Mutating a minibinder against an aminomethyltransferase folate-binding domain protein

The site on this target, an aminomethyltransferase folate-binding domain-containing protein from Gammaproteobacteria, is chemically mixed. Hydrophobic side chains on its strands lie beside loops with polar backbone and charged groups, so a binder has to cover greasy surface without leaving polar atoms buried and unpaired. All structures and binding outcomes here are computed predictions, not measurements.

Target sequence: MNKTFEISRIHTPLGIFRVSGEVSDQNTMAISQLEIMGTDGWLFLDIQSAKVANLIKQLEPYLLAHLQG

Starting binder, 87 residues: SSPRRQLFDVIADGVLAGKSSKEIKKLVKKKLKELGAEDLEYFYNKAVDFIVKNAKKKTKKGIKKLIKKKADKDPMFEALFATVLND

Co-folded model of the target and the binder:
Amino acid sequence: MNKTFEISRIHTPLGIFRVSGEVSDQNTMAISQLEIMGTDGWLFLDIQSAKVANLIKQLEPYLLAHLQG
Amino acid sequence: SSPRRQLFDVIADGVLAGKSSKEIKKLVKKKLKELGAEDLEYFYNKAVDFIVKNAKKKTKKGIKKLIKKKADKDPMFEALFATVLND
């Protein structure tokens, strides 16, 4: 059973992100929206691009830790 | 000019003036405080270190090209400098 999640702001060594998605009981994640903070506000990232897919893999440990507290 | 342009100008002008990374980071911190973007200090500091280390041609055009190449691979650089990259 997958649960939806929204993280309005998470600070990581990779950037400051806003994230929405789903997480399974096995801690597998499907990200639906990813934004990164810039000086002029939030920048939407193309989650279908290879560079952002790689970033998401690096982010997952931080996202899971945030969701589990 | 835009906040991202202002941050680029602080960094580029410091490099052109021969300032150290430490000196440029102080100027960046001051500019970020003026812009209300202090949460980005850590990431701009990493950008300063990269730019000072890798800028072979000390011109604003050369520094912009360096940043553009890095931003193609690093979404953080894209977020910090996007307005500059689209000029």

On binder helix 3, D39 pairs with target R9, L40 lies against target M37, G38 and T39, and F43 covers target P13, G15 and I16. Helix 1 meets target T39 and D40, while helix 5 reaches target I36, L43, L45, K51 and L55. Each round mutates the reference, meaning the best design so far.

Round 1. The binder bearing Y42→A + F43→W + K46→E is predicted to fall far short of the reference. These helix 3 positions all border target P13, with only F43 making substantial contact. The variant cannot be placed reliably on the target. Tryptophan may be too bulky, but no single mutation can be blamed.

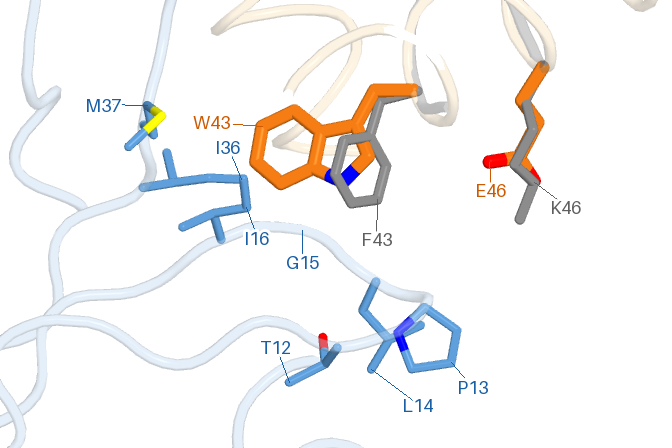
F43→W and K46→E overlaid on the earlier pose near target P13, G15 and I16, with old side chains gray, new ones orange and target residues blue. These views use one predicted model apiece and draw its polar contacts as dashes; some don't hold up in repeat predictions, and the text doesn't count them.

Round 2. Predicted affinity following F43→E turns out lower. The ring that covered target P13, G15 and I16 is gone, and no dependable pose remains. A carboxylate probably pays too much to shed water against this largely nonpolar patch.

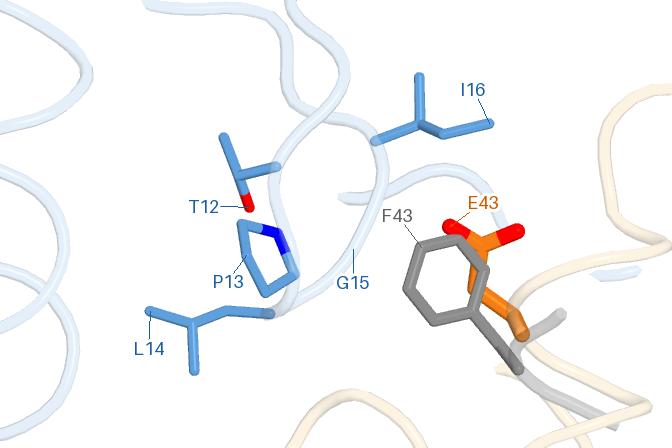
F43→E beside target P13, G15 and I16.

Round 3. For the D39→W + Y42→L + K73→R variant, modelled affinity falls sharply. Tryptophan cannot keep the salt bridge to target R9, whereas Y42 and K73 only grazed target P13 and K51, respectively. The lost charge pair is a plausible cause, though the pose is uncertain and the mutations are not separated.

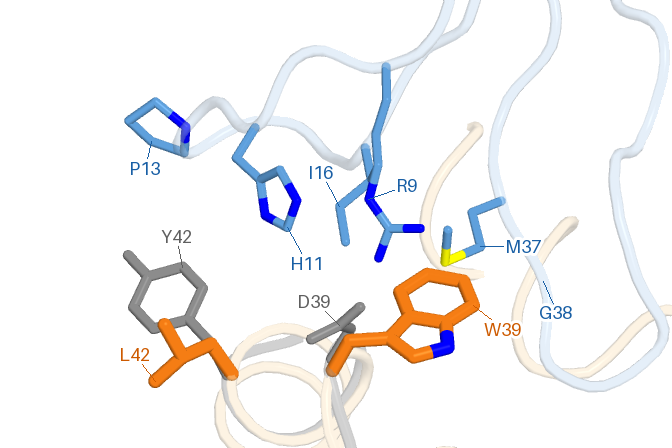
D39→W and Y42→L overlaid on the earlier pose near target R9, H11 and P13.

Round 4. Introducing Y42→E increases predicted affinity. A tyrosine that merely brushed target P13 becomes a glutamate that hydrogen-bonds to target H11. Binder F43 also gains contact with that histidine, and binder K46 bonds to the backbone of target P13. This edge of the interface seems to suit a hydrogen-bond acceptor. The variant becomes the reference.

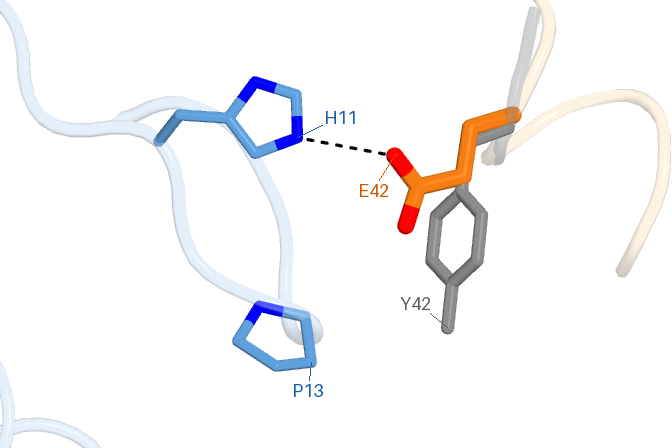
Y42→E beside target H11 and P13.

Round 5. The binder bearing D39→H + F43→Y + A79→V is computed to underperform the reference by a wide margin. The mutations disturb the salt bridge to target R9, the ring over target G15 and I16, and the helix 5 alanine against target I36. Without a trustworthy pose, their effects cannot be untangled.

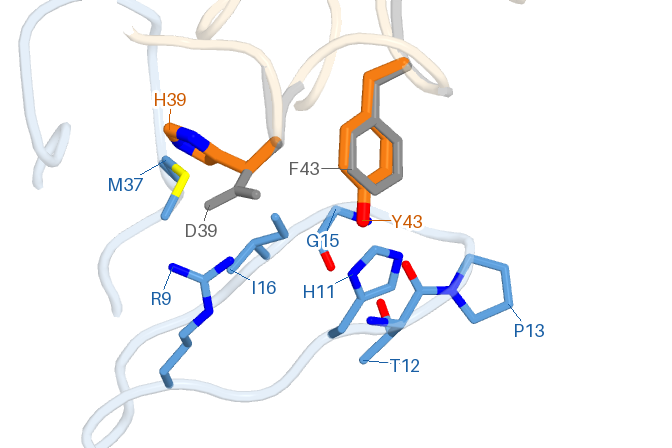
F43→Y and D39→H overlaid on the earlier pose near target R9, H11, G15 and I16.

Round 6. Expected affinity following R4→S turns out far higher. On helix 1, arginine formed a salt bridge with target D40. Serine instead hydrogen-bonds to that aspartate and makes backbone hydrogen bonds with target T39 and D40. Binder Y44 and T83 gain bonds to target T39 and D40, respectively. The smaller residue probably lets this loop seat more closely. R4→S is carried forward.

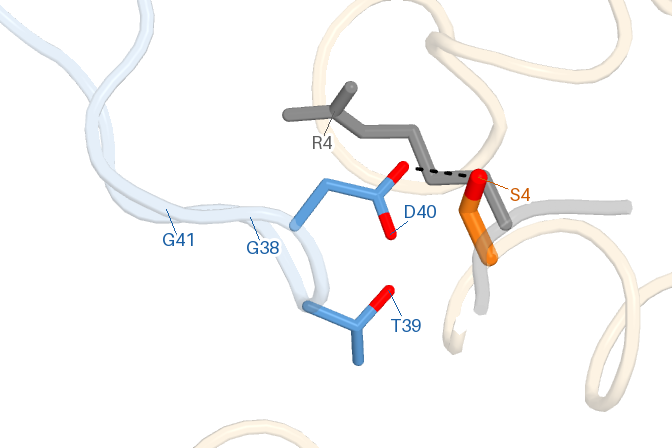
R4→S beside target T39 and D40.

Round 7. For the T83→E variant, predicted affinity drops steeply. This helix 5 threonine hydrogen-bonded to target D40, and the variant has no reliable placement. Glutamate likely sets one negative charge against another while removing a donor.

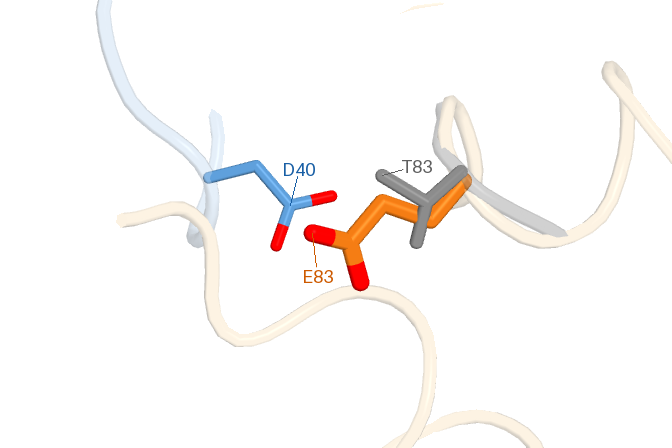
T83→E overlaid on the earlier pose near target D40.

Round 8. Introducing I11→V + F43→Y + M76→A greatly decreases modelled affinity. In the reference, binder I11 has no lasting target contact, F43 covers target G15 and I16, and M76 skims target L14 and I36. No convincing complex emerges. Trimming two hydrophobic residues might loosen the binder's own packing, but the contacts do not settle the cause.

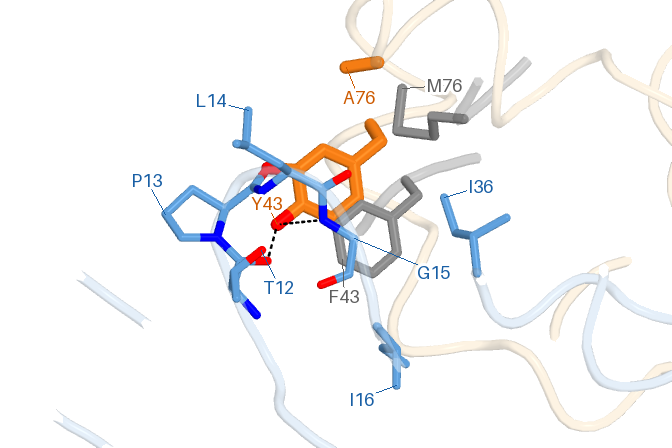
F43→Y and M76→A beside target L14, G15, I16 and I36.

Round 9. The binder bearing E78→Y is predicted to perform much like the reference. This helix 5 position stays against target L43 but gives up its salt bridge to target K51. Binder A79 and L80 gain backbone hydrogen bonds with target T39, while binder S4 and A71 lose theirs with target T39 and K51. Gains and losses apparently cancel, and the reference stands.

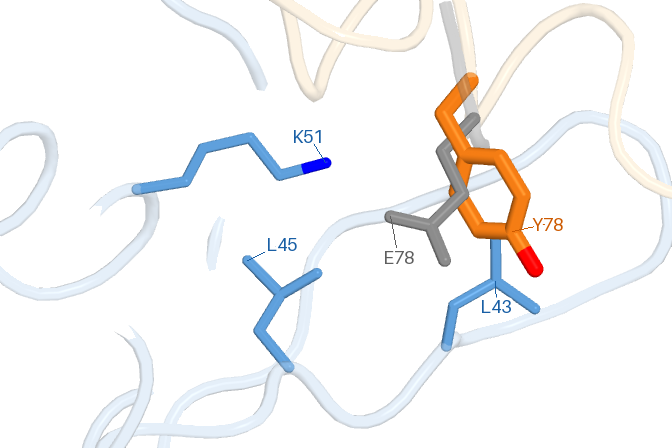
E78→Y beside target L43, L45 and K51.

Round 10. Computed affinity following F43→Y + N45→D + E78→Y turns out higher. Y43 keeps the ring on target G15 and I16 and adds hydrogen bonds to the backbone of target T12 and G15. Position 45 has no stable target contact before or after, and Y78 behaves as in round 9. Since E78→Y alone was neutral, the Y43 hydroxyl is an appealing explanation. It is not isolated, however, and F43→Y also appeared in the losing combinations of rounds 5 and 8. All three mutations enter the reference.

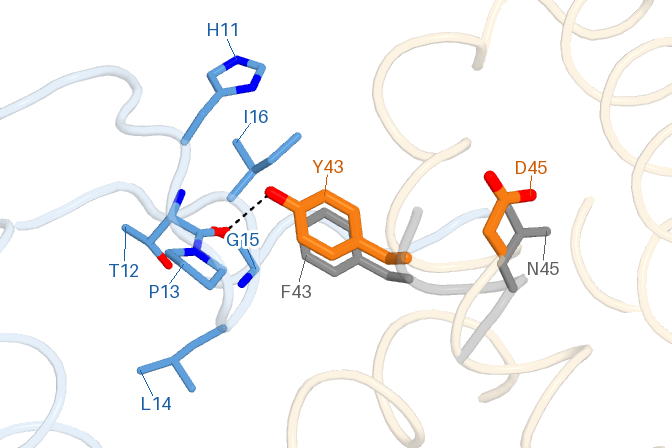
F43→Y and N45→D with target T12, G15 and I16.

Round 11. For the Y43→H variant, predicted affinity falls a long way. Histidine still touches target G15 but loses target I16 and the hydrogen bonds to the backbone, and binder L40 leaves target M37. The shorter side chain seems unable to span the patch.

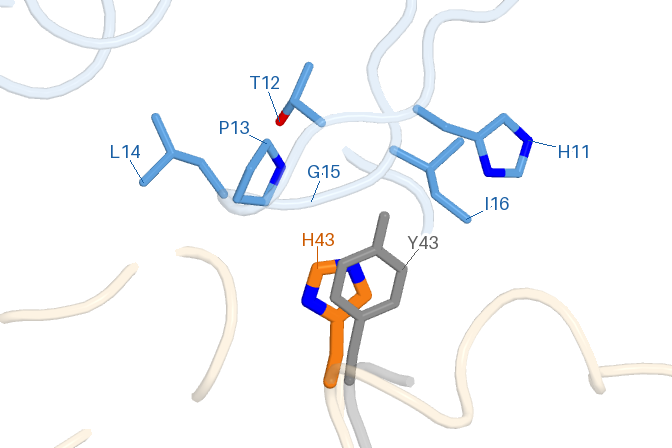
Y43→H beside target T12, G15 and I16.

Round 12. Introducing T83→E into the present reference greatly decreases expected affinity. As in round 7, the hydroxyl that bonded to target D40 is removed and no credible pose is found, again consistent with charge repulsion.

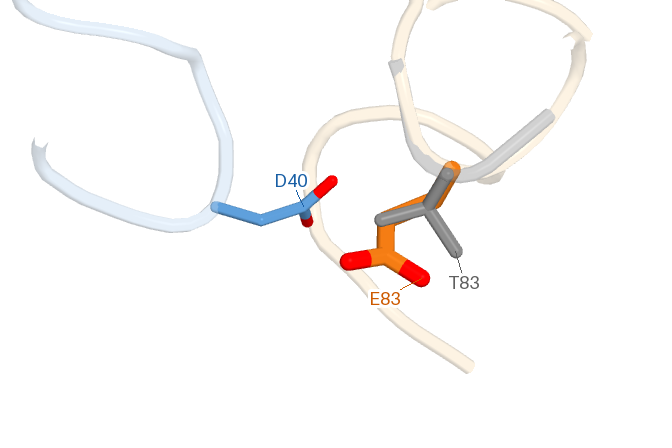
T83→E laid onto the earlier pose beside target D40.

Round 13. The binder bearing L80→Y is predicted to do much worse than the reference. The helix 5 tyrosine rests on target G38, but positions 79 and 80 both lose their backbone hydrogen bonds with target T39. New contacts elsewhere, such as binder L7 on target T39, do not compensate. The larger ring may push the loop out of register.

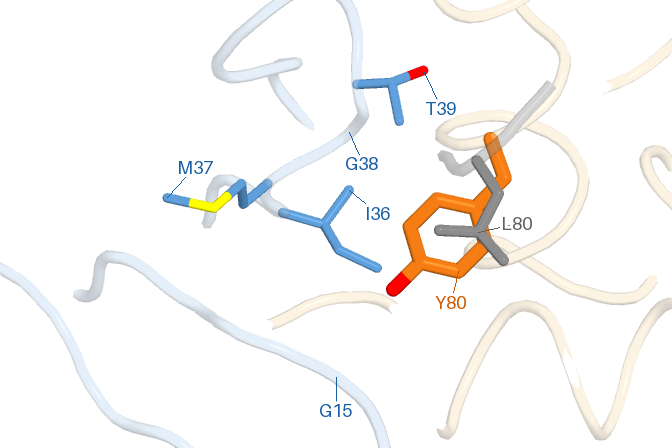
L80→Y beside target M37, G38 and T39.

Round 14. Modelled affinity following P3→T turns out far lower. Threonine still sits against target T39, yet binder S4 loses its packing there and its hydrogen bond to target D40, and binder Y44 loses its bond to target T39. Proline's rigidity may hold the start of helix 1 in place for this network.

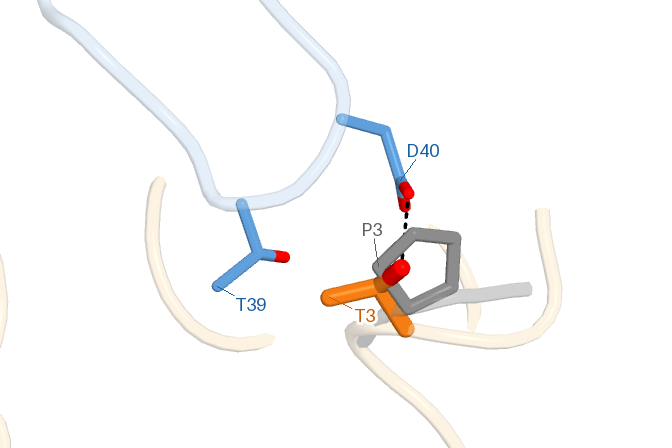
P3→T beside target T39 and D40.

Round 15. For the Y43→S variant, computed affinity falls heavily. Serine keeps a hydroxyl but lacks the ring that covered target G15 and I16, and probably cannot reach the backbone that tyrosine bonded. The binder's placement becomes uncertain.

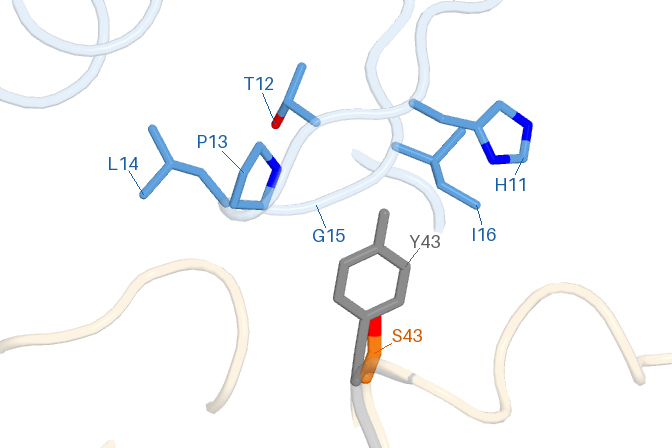
Y43→S overlaid on the earlier pose near target T12, G15 and I16.

Round 16. Introducing L80→H strongly decreases predicted affinity. Histidine retains the backbone hydrogen bond with target T39 and adds another bond to it, while binder M76 gains contact with target I36. These contacts do not explain the loss. With round 13, it suggests that leucine's shape or hydrophobicity matters here.

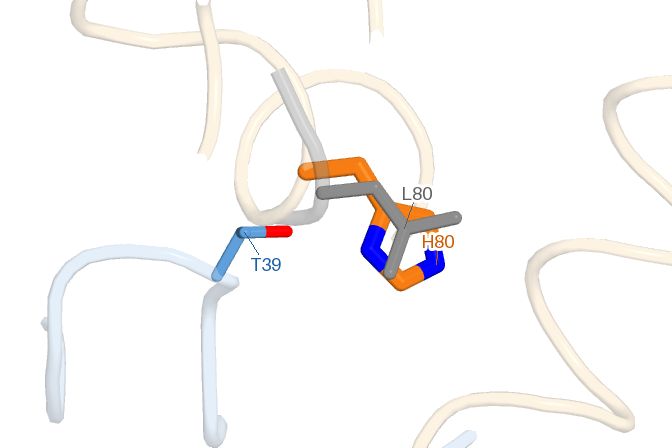
L80→H beside target T39.

The best design overall is the round 10 variant, R4→S + Y42→E + F43→Y + N45→D + E78→Y, which is predicted to bind far better than the start.

Final sequence: SSPSRQLFDVIADGVLAGKSSKEIKKLVKKKLKELGAEDLEEYYDKAVDFIVKNAKKKTKKGIKKLIKKKADKDPMFYALFATVLND

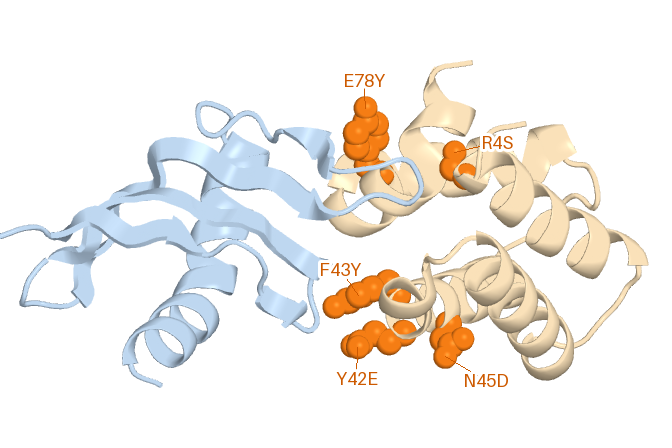
The whole final complex, with the target pale blue, the binder pale orange and side chains that differ from the start as orange spheres.

The predictions favor a binder that surrounds target T39 and D40 with uncharged hydrogen-bond partners: serine at 4, tyrosine at 44, threonine at 83 and the backbone around 79 and 80, supported by proline at 3 and leucine at 80. Over target G15 and I16 they favor a six-membered aromatic ring at 43, which in the best design is a tyrosine that also reaches the target backbone. Glutamate is preferred to tyrosine at 42, near target H11. The best design also keeps D39 paired with target R9, L40 on target M37 and A79 on target I36, though none is tested alone. Position 78 accepts either glutamate or tyrosine.

The predictions disfavor a negative charge at 83 facing target D40, small or polar replacements for the ring at 43, tyrosine or histidine at 80, and threonine in place of the proline at 3.